# Reading the interface of a minibinder for a crystallin-domain protein

The target was a beta/gamma crystallin "Greek key" domain-containing protein from Rhodobacterales, possibly just one domain of it. Its site spanned a short helix, several strands and nearby loops.

Target sequence: MLRTLCLTIPLCAALTAPLSAQSSSETIVTPQEFEALTTGNTLYFERNGRFFGAEQFYTRRRSLWMNGAKECLDGEWFAKNDLICFDYGTERDPQCWHFIERSGQYSARAEGESAEFDIHLYDIDETPLDCKGPAVGA

Starting 94-residue minibinder: MPFFFDRFGRGSDGSFRFFEADERRSRFSRRERARRQMRWLLRALERLARELREARAQGNSQSQAQVSAALIRLKIQLLAAMKSGGMSFRMLLQ

This is the structural model for those sequences.
Amino acid sequence: MLRTLCLTIPLCAALTAPLSAQSSSETIVTPQEFEALTTGNTLYFERNGRFFGAEQFYTRRRSLWMNGAKECLDGEWFAKNDLICFDYGTERDPQCWHFIERSGQYSARAEGESAEFDIHLYDIDETPLDCKGPAVGA
Amino acid sequence: MPFFFDRFGRGSDGSFRFFEADERRSRFSRRERARRQMRWLLRALERLARELREARAQGNSQSQAQVSAALIRLKIQLLAAMKSGGMSFRMLLQ
Repeated sequence: MLRTLCLTIPLCAALTAPLSAQSSSETIVTPQEFEALTTGNTLYFERNGRFFGAEQFYTRRRSLWMNGAKECLDGEWFAKNDLICFDYGTERDPQCWHFIERSGQYSARAEGESAEFDIHLYDIDETPLDCKGPAVGA
Repeated sequence: MPFFFDRFGRGSDGSFRFFEADERRSRFSRRERARRQMRWLLRALERLARELREARAQGNSQSQAQVSAALIRLKIQLLAAMKSGGMSFRMLLQ
């Protein structure tokens, strides 16, 4: 039974330090935190060690997305409960994410997707995105 | 951040962009990466402090609570980053 979880001697003898909550718990980054962390910055995301894209954040919750081909989309973001939703004026928008913090590392999980497909923040600066040509979108 | 139009399930043409991302990540020492993160967190805290002052001036108790909670969480992140980076708080404020 669950009540004997920590009382079983073999489990407590463990090297099963993974039960330590230090690095395993995820915290949803609130829209207030997200706005404070992002405004005025460019955030760079990877997935599986490969460049996914970068988002530049302006004031008034406006943003600019750049893909690996340096093609850019103008967008806006808004909060939907704890989701951060981006609208670039396409038929698939809005596209919503949970922004996640874990042990000082930040990631984003698309609404309805598993953790396996998370994108991971790997760098931040104040450098404007170098788009190839004019941005499209909203 | 669009996720339905993932343009990176890609062949060799995407490799330069992937190499560039790896290059950005690896170009800084552990100490320099920690310093950059701490500066980023300090800027976020400054923004929240201004927002808190504005919320107080407007008498907006819900905003005050939300901003205060965010401040606490980011202060915890800053302290953790300082500990792992081996830098004093005073060094960051210079």

The binder's N-terminus initially lay against target aromatics including Trp65 and Trp97, a loop reached Tyr122 and Asp123, and its second and third helices met the target helix around Leu37.

All structures and binding effects here were computed, and none was tested experimentally. Each candidate mutated the baseline, the best binder up to that point.

## 1. L41V/A44T/R73Y

L41V/A44T/R73Y scored far below the baseline. Binder Ala44 had packed against target Ala36 and Leu37, Leu41 had grazed Leu37, and Arg73 had formed a salt bridge with target Glu33. No reliable pose emerged. Losing that charge or putting β-branched residues in a helix could have been responsible.

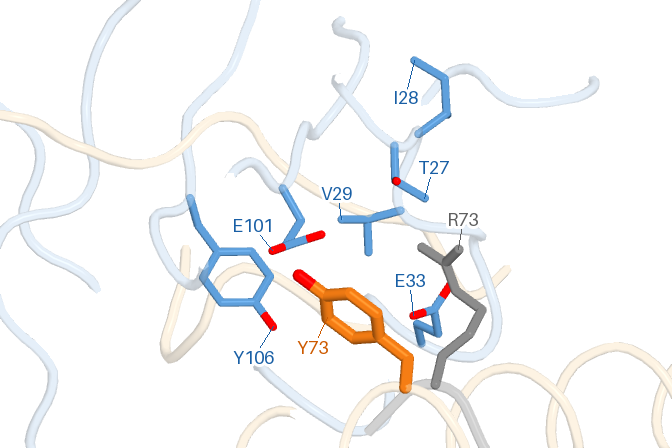
R73Y overlaid on the earlier pose near target Thr27 and Glu33, with the old side chain gray, the new one orange and target residues blue. Each close-up shows one of several predicted models, with close polar atoms joined by dashes; a bond that most other predictions lack is treated as absent in the text.

## 2. F5L/A21E/R36K

With F5L/A21E/R36K, predicted binding was much weaker, and the placement uncertain. Binder Phe5 had lacked a steady contact, Ala21 had rested on target Phe51 and Tyr122, and Arg36 had paired with target Asp123. A glutamate may have fitted poorly beside those rings, though it was never tested alone.

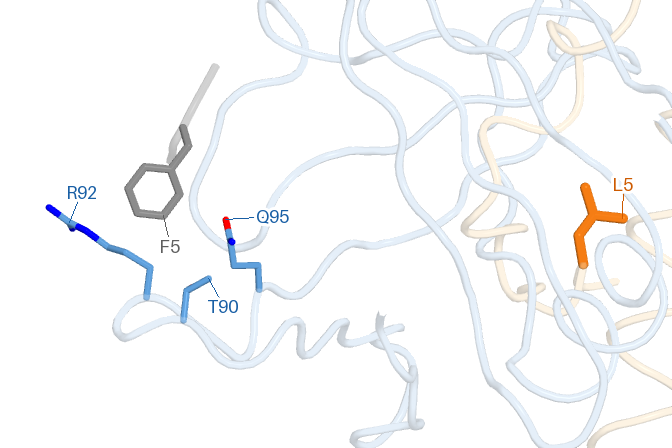
F5L overlaid on the earlier pose near target Arg92 and Gln95.

## 3. R7L/F8V

R7L/F8V ranked far worse and yielded no dependable pose. Binder Arg7 had made no lasting contact and Phe8 had only brushed target Asn67, so the contacts did not explain the drop.

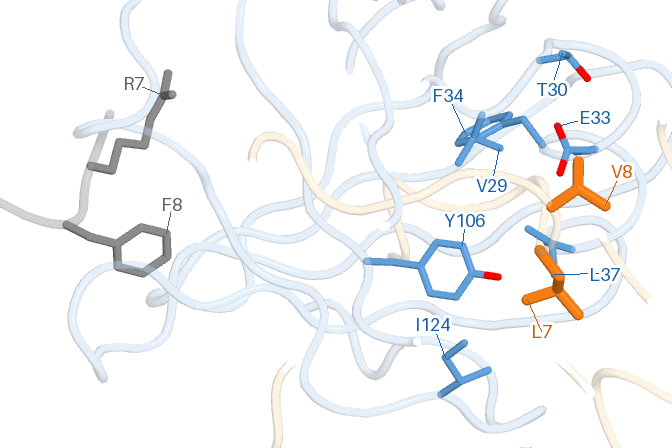
R7L/F8V overlaid on the earlier pose, with target Glu33, Phe34 and Leu37.

## 4. F19Y/R25H/Q77R

F19Y/R25H/Q77R came out far ahead in the prediction and became the baseline. Binder Gln77 had hydrogen-bonded to target Glu101. Arg77 formed salt bridges with Glu101 and Glu33, plus hydrogen bonds to Thr27 and the Ile28 backbone. Binder Tyr19 gained packing on target Gly68, while His25 replaced a salt bridge to target Glu46 with a hydrogen bond.

A long, positive side chain plausibly suited the acidic patch, but three mutations and a shifted pose left the credit unresolved.

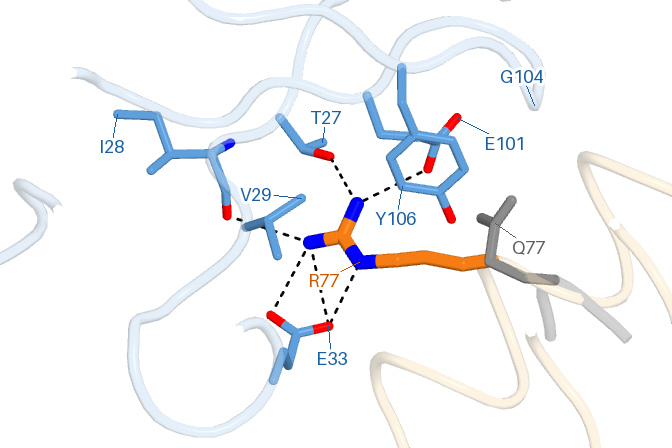
Q77R among target Thr27, Ile28, Glu33 and Glu101.

## 5. P2F/R73Q/K83Q

P2F/R73Q/K83Q was computed to be strongly unfavorable, and the binder sat differently. Its Phe2 kept proline's packing on target Trp65 and Tyr88 and added Leu73 and Gln95. Binder Gln73 lost arginine's contacts with target Thr30 and Glu33, while position 83 stayed off the interface. More packing did not ensure a better prediction.

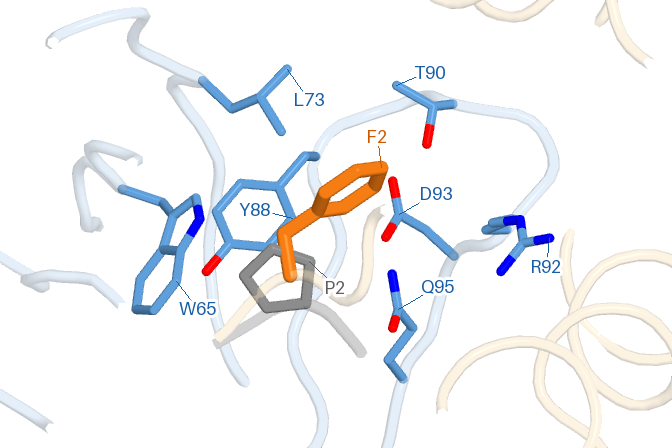
P2F beside target Trp65, Leu73, Tyr88 and Gln95.

## 6. P2W/R73Y

P2W/R73Y also ranked far worse, again in a different pose. Binder Trp2 still met target Trp65 and Tyr88, but Tyr73 found no stable partner. As in the previous candidate, either bulk at position 2 or the loss of Arg73 could have been the problem.

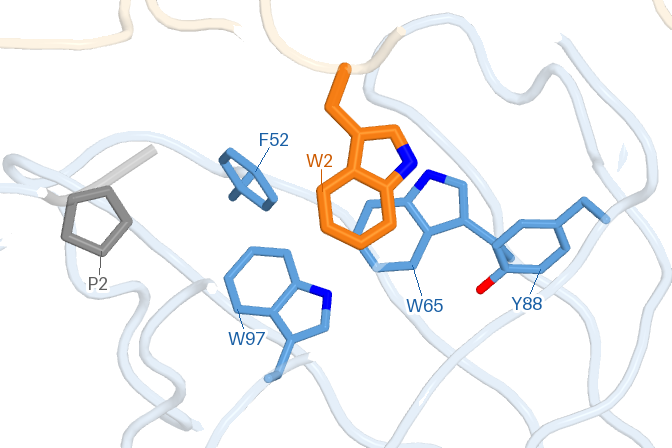
P2W near target Trp65 and Tyr88, with the old binder overlaid on the new pose.

## 7. M1I/R77I

Predicted binding was much weaker for M1I/R77I, which had no convincing pose. Binder Met1 had nestled among target Phe45, Trp65, Phe86 and Trp97. Branched isoleucine may have fitted there less well than flexible methionine, and at position 77 it could not reproduce arginine's salt bridges.

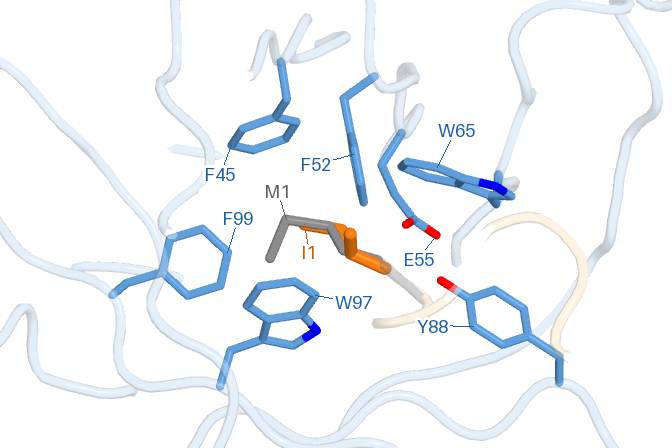
M1I near target Phe45, Trp65 and Trp97.

## 8. F16Y/R24W/R77Y

F16Y/R24W/R77Y fell far behind in the prediction, without a settled pose. Binder Phe16 had packed on target Phe52, and Arg24 had paired with target Asp123 and Asp125. Removing both Arg24 and Arg77 took positive charge from separate acidic patches, a possible cause.

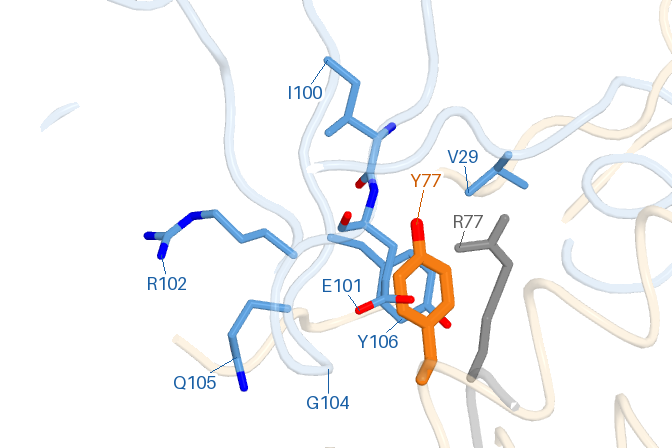
R77Y overlaid on the earlier pose near target Val29, Glu101 and Tyr106.

## 9. F18L/Y19M

F18L/Y19M scored about level with the baseline and was not kept. Binder Leu18 packed on target Arg50 as phenylalanine had, while Met19 lost tyrosine's contact with target Gly68. Neither ring appeared essential here.

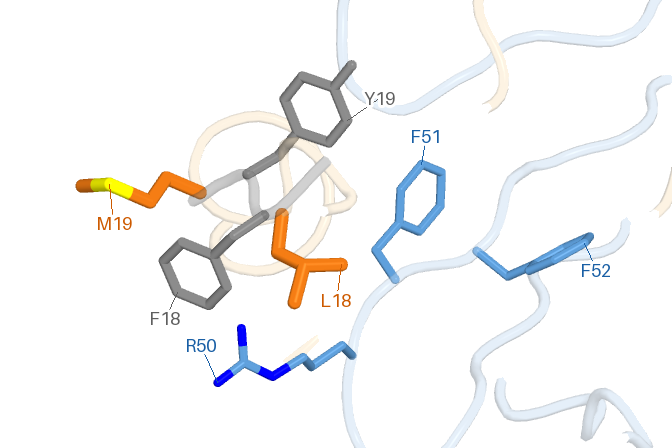
F18L/Y19M near target Arg50 and Phe51, with the old binder overlaid on the new pose.

## 10. S12Y/R24Y/R43K

S12Y/R24Y/R43K left the ranking essentially unchanged, so the baseline stayed. Binder Tyr24 traded arginine's salt bridges for packing on target residues including Phe51 and Tyr122, plus a backbone hydrogen bond with Gly49, perhaps an even exchange. Binder Lys43 preserved the salt bridge to target Glu126, and Tyr12 lost serine's faint contact with target Arg92.

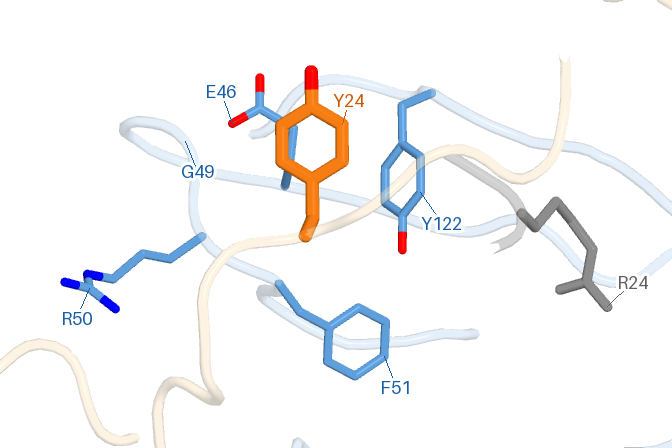
R24Y near target Gly49, Phe51 and Tyr122, with the old binder overlaid on the new pose.

## 11. F5Y/E20P

F5Y/E20P ranked about the same and was set aside. Neither original residue had held a steady contact. Binder Tyr5 merely skimmed target Asn67 and Glu71, and Pro20 grazed target Phe51, probably too lightly to matter.

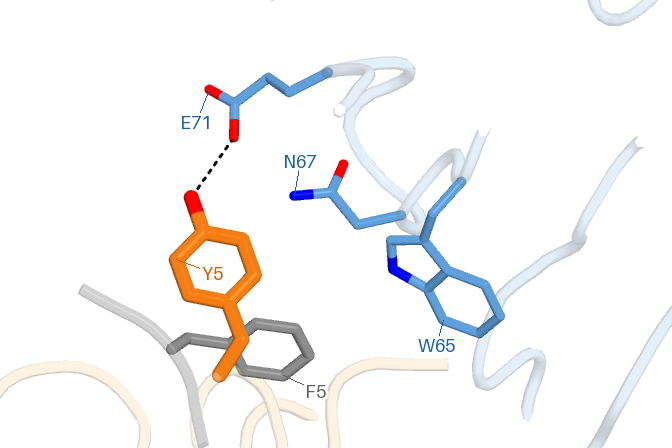
F5Y beside target Asn67 and Glu71.

## 12. P2A/R43K

Predicted binding held steady with P2A/R43K, and the baseline was retained. Binder Ala2 still packed on target Trp65 and Tyr88, and Lys43 again paired with target Glu126. A small side chain seemed sufficient at position 2, as did either positive residue at 43.

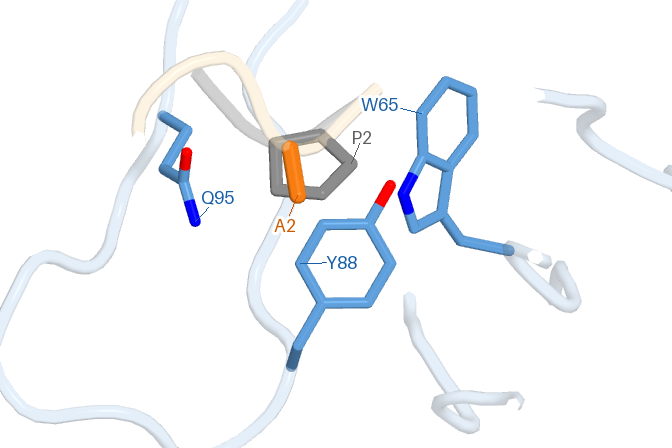
P2A against target Trp65 and Tyr88.

## 13. F8L/R24M/Q37T

F8L/R24M/Q37T scored far below the baseline and could not be placed reliably. Binder Phe8 had packed on target Glu71 and Leu73, and Gln37 on target Ile124. Shortening them may have cost packing. Losing Arg24's charge was a less convincing explanation, since tyrosine had been tolerated there.

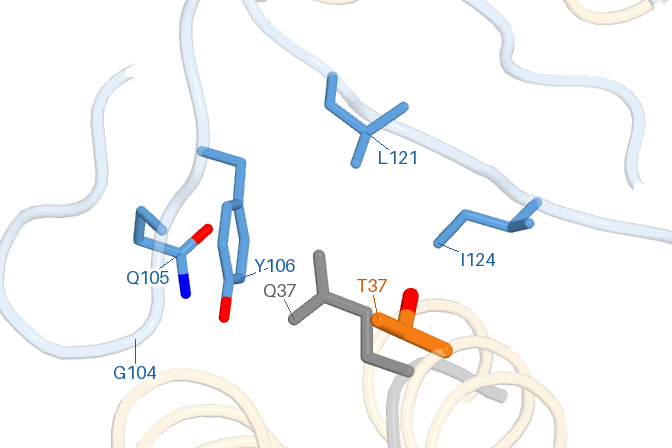
Q37T overlaid on the earlier pose near target Tyr106 and Ile124.

## 14. S12I/A44G

S12I/A44G came out roughly even in the prediction and was not adopted. Binder Ile12 packed on target Arg92, which serine had only brushed, while Gly44 loosened alanine's contact with target Ala36 and Leu37. The effects may have been small or may have cancelled.

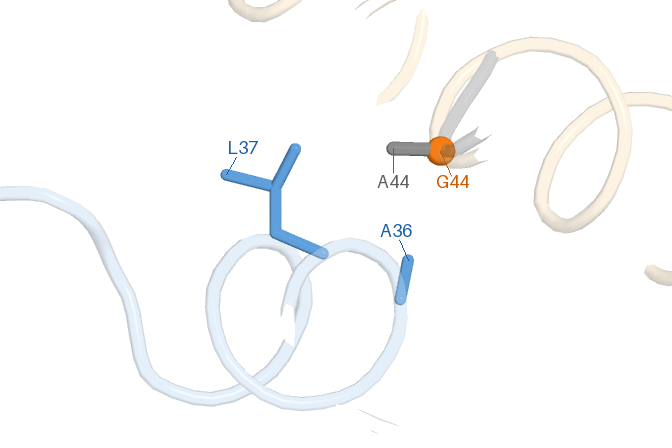
A44G facing target Ala36 and Leu37.

## 15. M1Y/F16L/R33L

M1Y/F16L/R33L was computed to be highly unfavorable, with no trustworthy pose. Binder Arg33 had scarcely reached target Tyr122, Phe16 had met target Phe52, and Met1 had filled the aromatic pocket. Tyrosine, like isoleucine, may have been a poor shape for that pocket, although Phe16 had also been replaced in an earlier losing candidate.

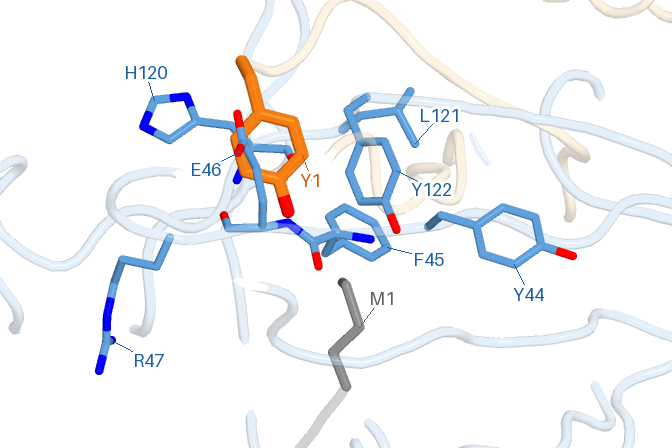
M1Y overlaid on the earlier pose, with target Tyr44, Phe45 and Tyr122.

## 16. W40M/V67T

W40M/V67T ranked better and became the baseline. Binder Met40 kept tryptophan's packing on target Leu37 and Ile124, but lost Tyr106, Leu121 and a hydrogen bond to the Leu37 backbone. Binder Thr67 hydrogen-bonded to target Gln32, which valine had only grazed.

The pose shifted, and binder Asp6 gained a salt bridge to target Arg47. The new hydroxyl, the more flexible methionine or both may have helped the binder settle.

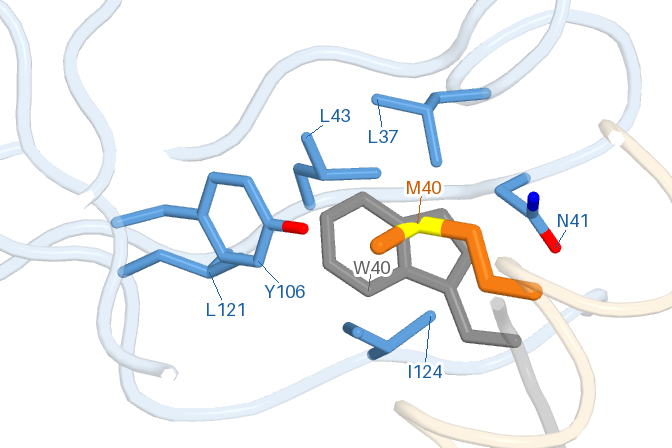
W40M near target Leu37, Tyr106 and Ile124.

## 17. R7M/A21L

R7M/A21L came out behind in the prediction. Binder Leu21 packed more widely than alanine, including on target Phe51 and Tyr122. Binder Met7 touched target Val136 but gave up arginine's salt bridge to Glu113, and the Asp6 pairing with target Arg47 vanished too. The lost charge pairs may have outweighed the added packing.

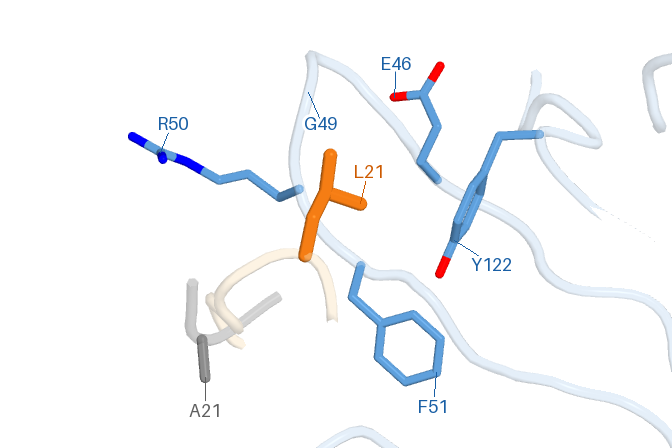
A21L near target Arg50, Phe51 and Tyr122, with the old binder overlaid on the new pose.

## 18. D6E/F18L

For D6E/F18L, predicted binding was much weaker and the pose unresolved. Binder Asp6 had paired with target Arg47 and packed on Phe52, whereas Phe18 had only skimmed target Asn67. F18L had been tolerated on an earlier baseline, so glutamate's extra length was the likelier, though unproven, cause.

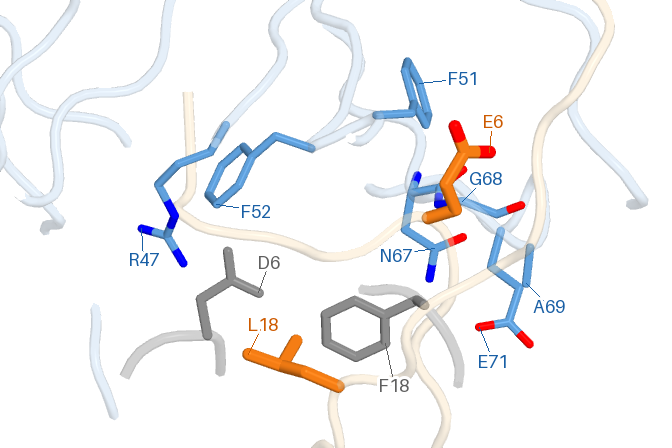
D6E/F18L overlaid on the earlier pose near target Arg47, Phe52 and Asn67.

## What the predictions favored

The best design was candidate 16, carrying F19Y/R25H/W40M/V67T/Q77R. It ranked far better than the start and had a confidently modelled interface.

Final sequence: MPFFFDRFGRGSDGSFRFYEADERHSRFSRRERARRQMRMLLRALERLARELREARAQGNSQSQAQTSAALIRLKIRLLAAMKSGGMSFRMLLQ

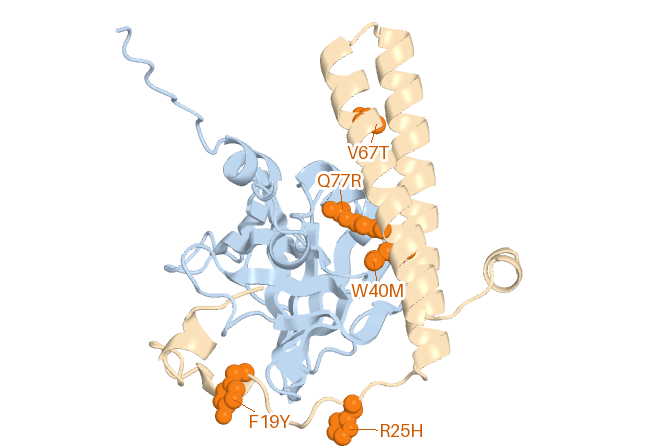
The final complex, with the target pale blue, the binder pale orange and side chains changed from the start as orange spheres.

The predictions favored a flexible, hydrophobic Met1 in the target's aromatic pocket, followed by a small residue at position 2. Binder Phe3 and Phe4, never varied, held target Gln95 through backbone hydrogen bonds. Against the target helix, the preferred design placed Met40 and a small Ala44 on Leu37, with Thr67's hydroxyl at Gln32.

Charge pairing surrounded this packing. Binder Arg73 and Arg77 met target Glu33, with Arg77 also reaching Glu101. Arginine or lysine at 43 suited target Glu126, while binder Asp6 and Arg7 paired with target Arg47 and Glu113.

No mutation was tested alone, so the cautions are inferences. The predictions argued against replacing the binder's Met1, Phe8, Phe16, Arg73 or Arg77, putting a large ring at position 2, lengthening Asp6, or trading Arg7's charge for extra hydrophobic contact.